# A minibinder for Rpo4 from Staphylothermus marinus

The target was Rpo4, a subunit of the DNA-directed RNA polymerase of the archaeon Staphylothermus marinus. Its site comprised an N-terminal loop, the exposed strand that follows, and a neighbouring, largely hydrophobic helical face.

Target sequence: MSRKPEFRVIETRLLSNPEALKLLSKAHSRIMEKEASAPFMIVKTLDYLKKFSKIDPDKAEEIRNILENYGLREESIVMLMNICPRNVDEARILLEYEERFIETKVVEEIVDKLKQYCRET

Starting binder, 75 residues: DRELEELAEQLRELFPGRDVVAFPLDSDDPSRIVPVPSPNARPGAPPRFRLVRTNTGDPFLVVPDASPLMEALRQ

Folding the sequences together gives this model.
Amino acid sequence: MSRKPEFRVIETRLLSNPEALKLLSKAHSRIMEKEASAPFMIVKTLDYLKKFSKIDPDKAEEIRNILENYGLREESIVMLMNICPRNVDEARILLEYEERFIETKVVEEIVDKLKQYCRET
Amino acid sequence: DRELEELAEQLRELFPGRDVVAFPLDSDDPSRIVPVPSPNARPGAPPRFRLVRTNTGDPFLVVPDASPLMEALRQ
């Protein structure tokens, strides 16, 4: 009788660029403790993430939790964190995934929270 | 590695027609990076990163629109 464990994906979670940056940086550091250099694919991916992350990776979980408390979908949260909208109009475009109207005062709160974490320019 | 081959198969099913790369997050072994090229992959939107867990508990960072990474390897 042959019994092999099926190796399968059981969970996926969409990540913002700063969240991915935190995780891959940690893995990169672990490799560099053992090896003289990191694989090209890791370095290239880190270059992308460092270039396009607008939130400190060490604070990404904090702002993600705040956005989750607004009941936003995962897709909206990640878009907000990746883009860092500067005003209500930009944020509302990113919130189209919600398929509901979010009151302007709430969108203003979301933008104000993001401004506390998002780097300028 | 049989587990990595099975992961690659499942990623191909989850992200059909896309170039995918999975990076192990809890391993210091770079040979566990799993590229999953597709012959029909199109240049796409910016990558949307995913944390993926398997039934063995191993976490991977998955990049399902990894054509730029694949092209860089091919030169």
């Amino acid at each position: 009788m042959s019994r092999k464990p099926e190796f399968r994906v059981i969970e996926t979670r969409l990540l913002s660029n700063p969240e991915a940056l935190k995780l891959l940086s940690k893995a990169h550091s672990r490799i560099m403790e053992k090896e003289a250099s990191a694989p090209f694919m890791i370095v290239k991916t880190l270059d992308y993430l460092k270039k396009f992350s607008k939130i400190d990776p060490d604070k990404a979980e904090e702002i993600r939790n705040i956005l989750e408390n607004y009941g936003l979908r995962e897709e909206s949260i990640v878009m907000l964190m990746n883009i860092c909208p500067r005003n209500v109009d930009e944020a509302r475009i990113l919130l189209e995934y919600e398929e509901r109207f979010i009151e302007t005062k709430v969108v203003e709160e979301i933008v104000d929270k993001l401004k506390q974490y998002c780097r300028e320019t | 590695d049989r587990e990595l081959e099975e992961l690659a198969e499942q990623l191909r099913e989850l992200f059909p027609g896309r170039d995918v790369v999975a990076f192990p997050l809890d391993s210091d072994d770079p040979s566990r990076i799993v590229p999953v090229p597709s012959p029909n992959a199109r240049p796409g939107a910016p990558p949307r990163f995913r944390l993926v867990r398997t039934n063995t508990g191993d976490p991977f960072l998955v990049v399902p629109d990894a054509s730029p990474l694949m092209e860089a390897l091919r030169q």

All structures and outcomes here were predicted by a model, and none was measured. Each trial made a mutation in the binder and compared the result with the reference, the best design up to that point.

## The strand pairing and the helical face

Trial 1, Arg53→Val, ranked level with the starting design. This position in the binder's third strand formed backbone hydrogen bonds with target Ile10 and Glu11, and its side chain lay against Glu11. Valine, which suits strands, preserved all of this, suggesting that the pairing did not need arginine's charge.

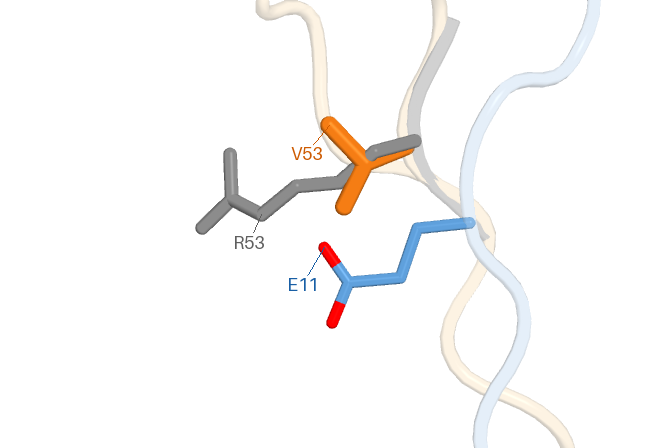
Arg53→Val beside target Glu11, with the old side chain gray, the new one orange and target residues blue. These views use one predicted model apiece and draw its polar contacts as dashes; the text counts only contacts that most of the models share.

In trial 2, Asn55→Ser made no appreciable difference. Located in the loop after that strand, serine kept asparagine's hydrogen bonds to the backbone of target Glu6 and Arg8 but no longer touched Phe7. A smaller polar residue apparently sufficed.

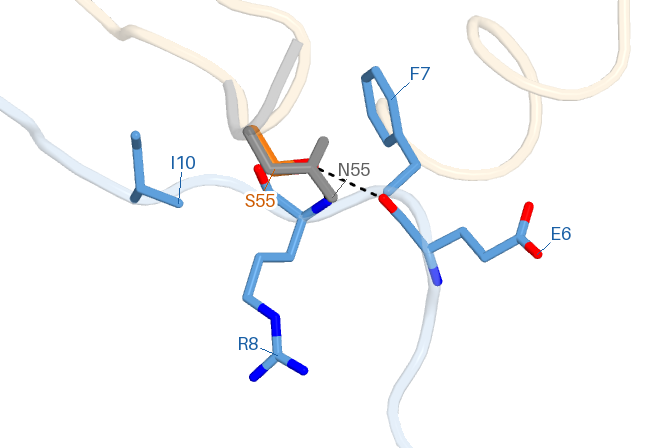
Asn55→Ser with target Glu6, Phe7, Arg8 and Ile10.

Phe23→Leu, in trial 3, left the ranking about where it was. From the binder's first strand, phenylalanine reached target Leu24, Met41, Ile42 and Thr45, and leucine retained all but Met41. Binder Leu25 and Leu51 picked up contacts with target Leu24 and Leu23 respectively, while the loop residues Pro30 and Ile33 lost some packing. These shifts may have offset one another.

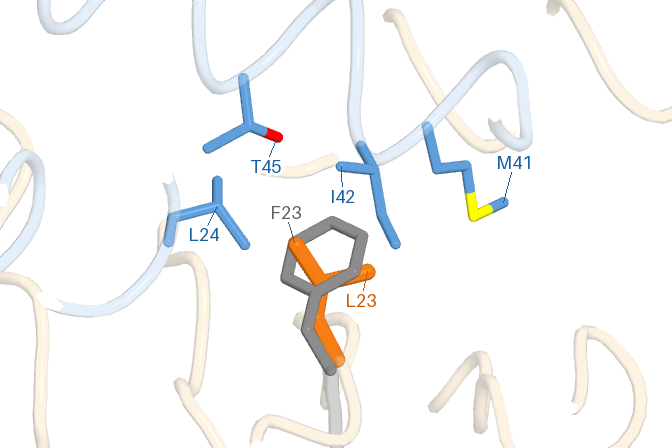
Phe23→Leu facing target Leu24, Met41, Ile42 and Thr45.

## The first helix and the strands

Trial 4 tried Gln10→Glu, with neither a predicted gain nor a loss. In the binder's first helix, glutamine hydrogen-bonded to the backbone of target Phe7 and Val9 and rested against Arg8. Glutamate, which lacks the amide donor, only touched Val9, so those bonds seemed dispensable.

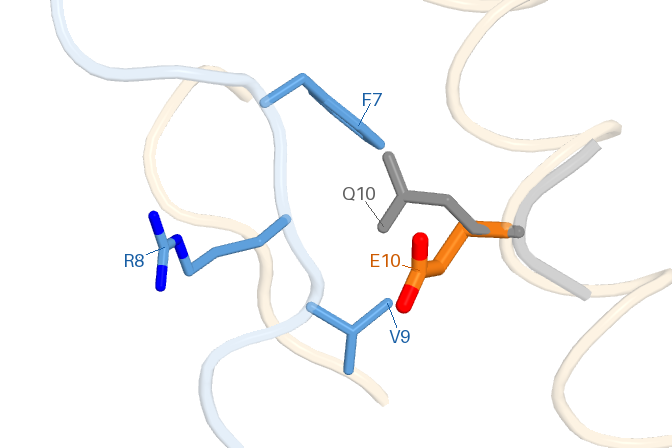
Gln10→Glu near target Phe7, Arg8 and Val9.

The shorter acid of trial 5, Gln10→Asp, also ranked alongside the reference. Aspartate kept the Arg8 contact and a hydrogen bond to the target's Val9 backbone, but not the bond to Phe7. Neither acid formed a salt bridge with Arg8.

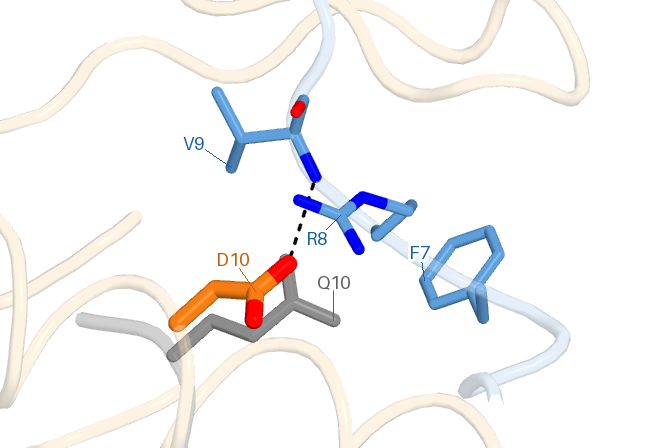
Gln10→Asp near target Phe7, Arg8 and Val9.

Phe23→Met was neutral in trial 6. Flexible and nonpolar, methionine covered the same target residues as phenylalanine, including Met41. Taken with the leucine result, this suggested that the patch did not require an aromatic ring.

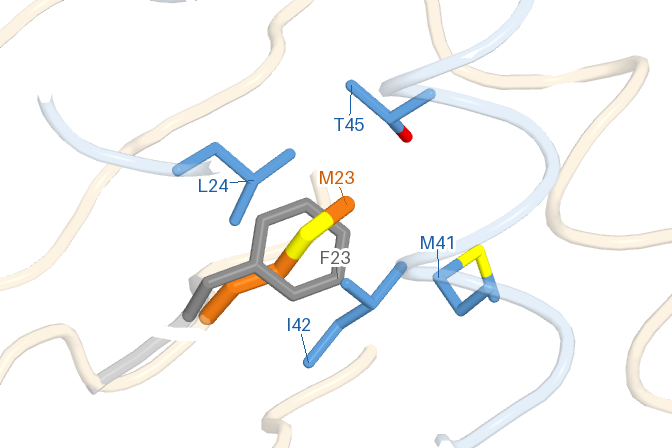
Phe23→Met facing target Leu24, Met41, Ile42 and Thr45.

Trial 7 reversed a charge with Glu6→Lys, and the ranking hardly moved. This first-helix position lost its hydrogen bond to the backbone of target Phe7 but still leaned on that residue. The aliphatic stem common to both side chains may have mattered more than the charged tip.

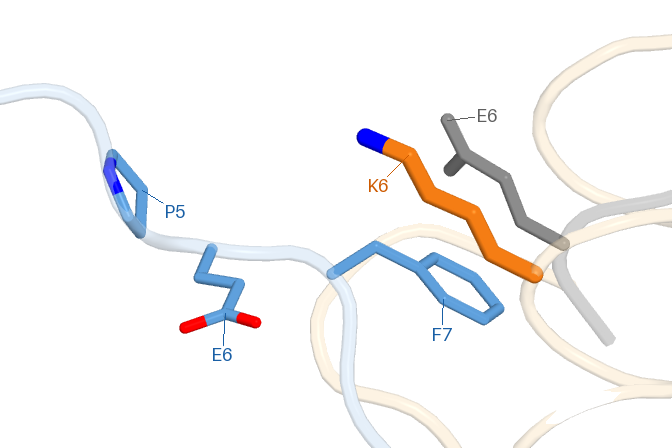
Glu6→Lys beside target Pro5, Glu6 and Phe7.

Val52→Gln gave no clear change in trial 8. Valine in the third strand had touched target Val9 and Thr12. Glutamine added a hydrogen bond to Thr12 but left Val9, as did binder Leu14, in what looked like an even exchange. The starting design remained the reference.

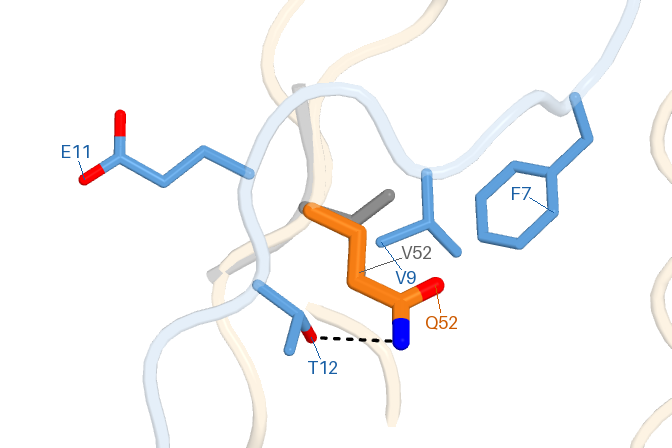
Val52→Gln among target Phe7, Val9, Glu11 and Thr12.

## The fourth strand and the second helix

Trial 9, Leu61→Tyr, ranked far worse. Leucine in the binder's fourth strand had fitted against target Ala20 and Leu24. With tyrosine, the complex could not be modelled reliably, leaving no new contacts to interpret. A bulky ring with a polar hydroxyl plausibly did not fit this hydrophobic spot, and leucine was kept.

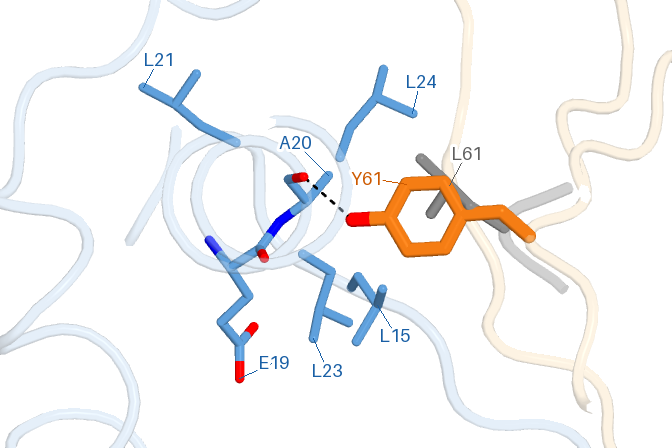
Leu61→Tyr near target Leu15, Ala20, Leu23 and Leu24.

In trial 10, Pro68→Phe brought a predicted gain. Proline in the binder's second helix had made no consistent contact with the target, whereas phenylalanine reached Lys44, whose long aliphatic stem can support a ring. Binder Leu14 lost touch with target Val9. The benefit could have come from the added packing, from the effect of removing proline on the helix, or both. This design became the reference.

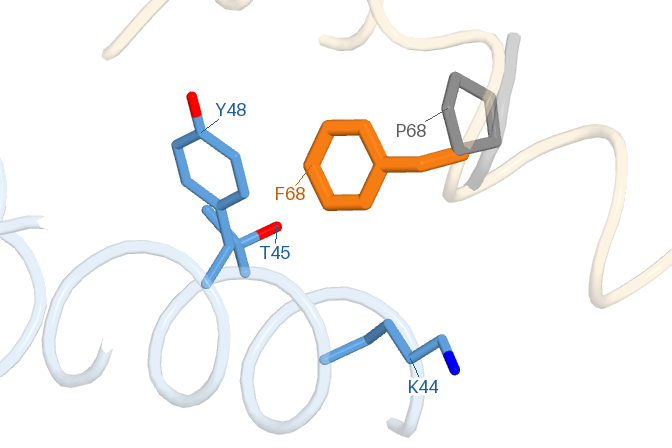
Pro68→Phe beside target Lys44, Thr45 and Tyr48.

## Along the target's strand and N-terminal loop

Arg50→His ranked better in trial 11. Both residues, in the binder's third strand, lay against target Leu14, so the contacts did not explain the gain. A compact, mostly uncharged ring might suit that nonpolar neighbour better than a long cation. His50 joined Phe68 in the reference.

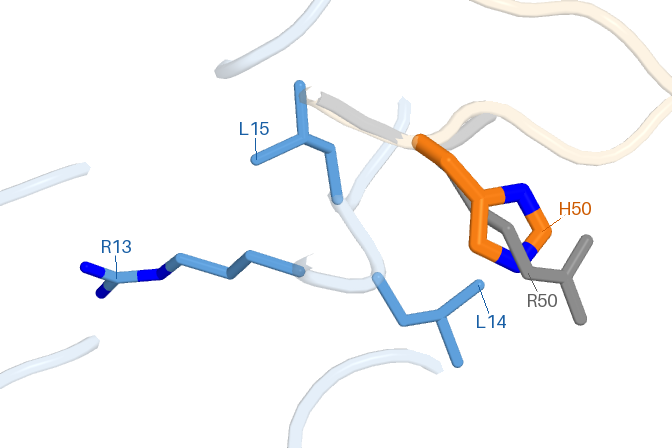
Arg50→His next to target Arg13, Leu14 and Leu15.

Trial 12 repeated Asn55→Ser on this background and again left the ranking essentially unchanged. Serine held the hydrogen bonds to the target's Glu6 and Arg8 backbone, stayed against Arg8 and gave up Phe7. Asparagine was retained.

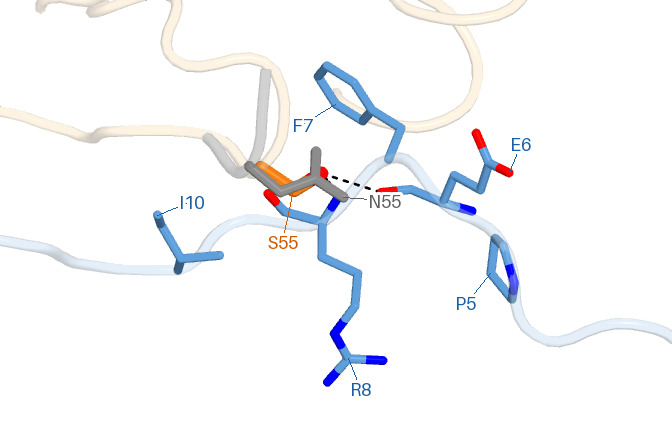
Asn55→Ser with target Pro5, Glu6, Phe7, Arg8 and Ile10.

With Leu14→Arg, trial 13 tied roughly with the reference. Leucine in the binder's first helix was by then back in contact with target Val9, and arginine touched it too. Its stem could presumably stand in for leucine while the charge remained exposed to solvent.

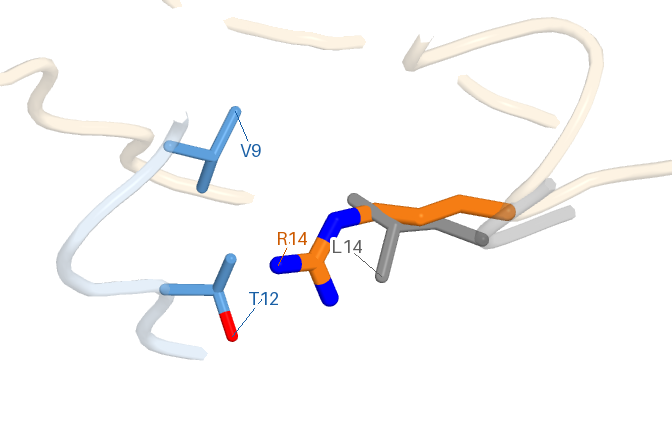
Leu14→Arg near target Val9 and Thr12.

## The helical face and the flanking loops

Trial 14 returned to Phe23→Leu, and the result was a predicted gain. As in trial 3, leucine kept target Leu24, Ile42 and Thr45 and released Met41, while binder Leu25 and Leu51 gained contacts with target Leu24 and Leu23. Binder Ile33, Pro47 and Phe49 lost some packing, and Asp28 again approached the like-charged target Glu35.

Such similar contacts could not account for the different outcome. The value of leucine seemed to depend on Phe68, His50 or both being present. The mutation was carried into the reference.

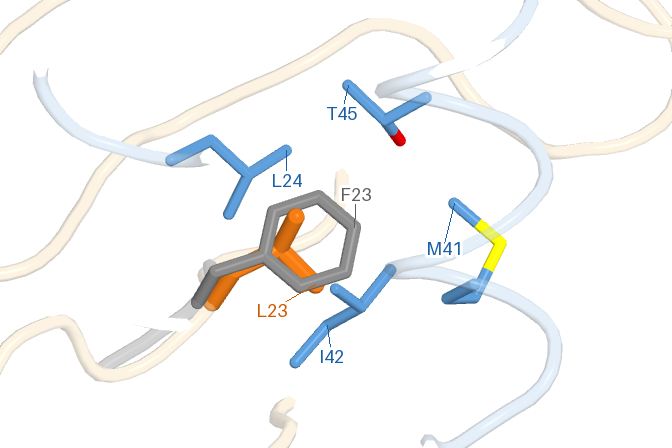
Phe23→Leu facing target Leu24, Met41, Ile42 and Thr45.

Arg48→Trp, in trial 15, ranked no differently to speak of. Arginine in this binder loop touched only target Leu14, while tryptophan also reached Glu75, Met79 and Tyr97. Binder Phe49 regained target Thr45 as well. A wider footprint alone was apparently not enough to lift the design.

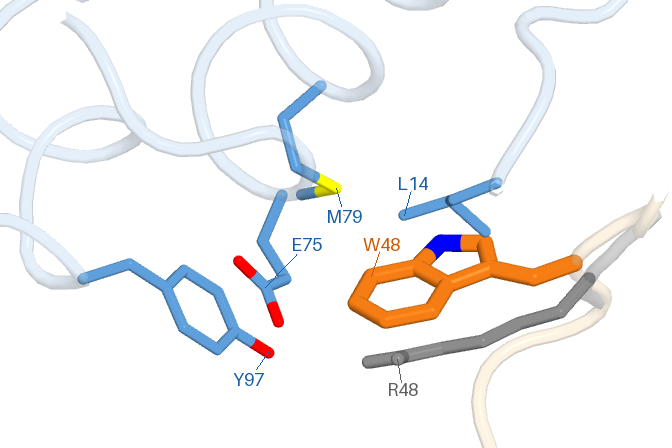
Arg48→Trp with target Leu14, Glu75, Met79 and Tyr97.

Trial 16, Phe15→Leu, produced no real shift in rank. Phenylalanine, just beyond the binder's first helix, had only grazed target Thr12, and leucine made no lasting contact. Binder Leu23 also slipped away from target Thr45. Position 15 seemed peripheral to the interface.

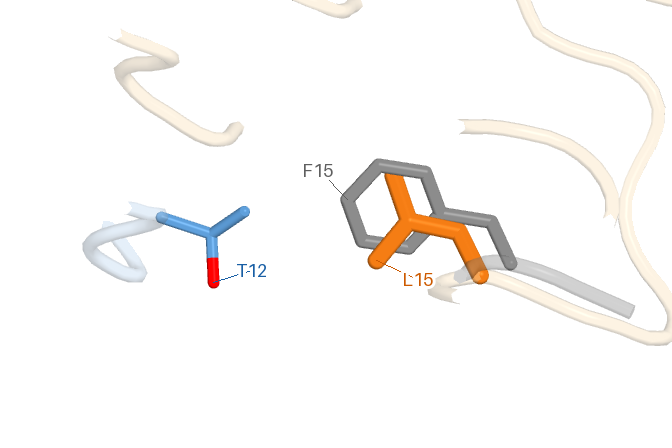
Phe15→Leu near target Thr12.

A large predicted loss followed Leu69→Glu in trial 17. By then, this second-helix leucine sat against target Thr45 and Tyr48, whereas glutamate merely brushed Lys44. Binder Leu23 and Leu25 both lost target Leu24, and Leu23 also lost Thr45. New contacts from binder Pro47, Phe49 and Phe68 did not compensate. A carboxylate is costly to bury, and it probably unsettled the packing across the helical face. The mutation was dropped.

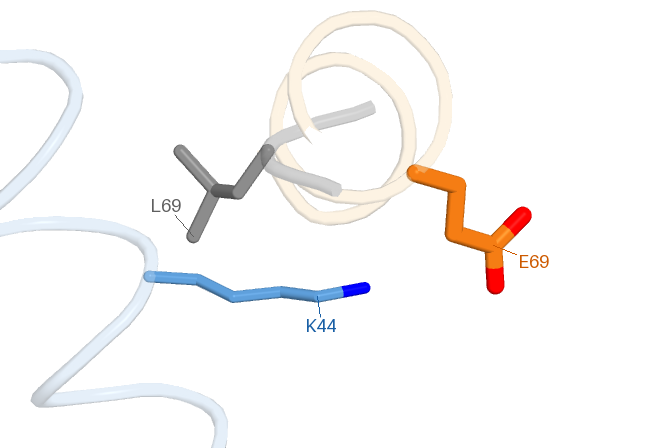
Leu69→Glu near target Lys44, with the old binder superimposed on the new pose.

## The final complex

The best design was that of trial 14, carrying Phe23→Leu + Arg50→His + Pro68→Phe. It ranked far better than the start, and its interface was predicted with confidence.

Final binder: DRELEELAEQLRELFPGRDVVALPLDSDDPSRIVPVPSPNARPGAPPRFHLVRTNTGDPFLVVPDASFLMEALRQ

The binder's second helix had shifted its contacts. Phe68, Leu69, Ala72 and Leu73 all met target Tyr48, although Ala72 and Leu73 had begun beside Phe40. Binder His50 touched target Arg13 as well as Leu14.

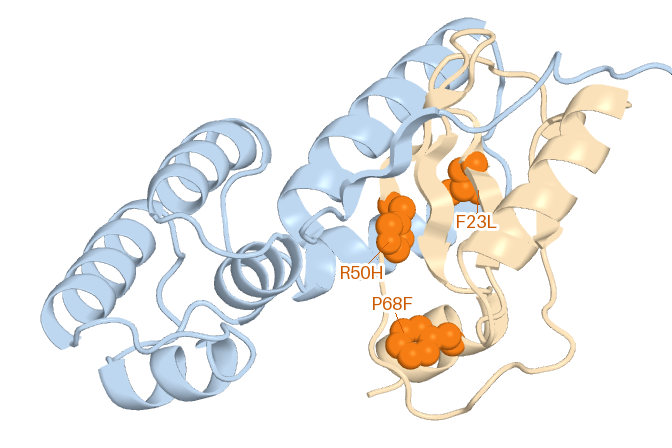
The final complex, with the target pale blue, the binder pale orange and the mutated side chains as orange spheres.

## What the target wants from a binder

The predictions favored a strand pairing flanked by nonpolar packing. Binder Phe49, Leu51, Arg53 and Asn55 formed backbone hydrogen bonds along the target from Arg8 to Leu15. Side chains here had some freedom, with valine tolerated at binder position 53, serine at 55 and glutamine at 52. At position 50, against target Leu14, histidine was preferred to arginine.

On the helical face, the predictions favored leucine at binder position 61 against target Ala20 and Leu24, leucine at 69 against Thr45 and Tyr48, and phenylalanine over proline at 68. Position 23 accepted each hydrophobic residue tried, with leucine pulling ahead once Phe68 and His50 were in place.

The changes to avoid were tyrosine at binder position 61 and glutamate at 69, which suggests keeping extra bulk out of the first spot and charge out of the second. Charge changes at positions 6, 10 and 14 of the first helix, and a larger side chain at 48, offered no predicted advantage.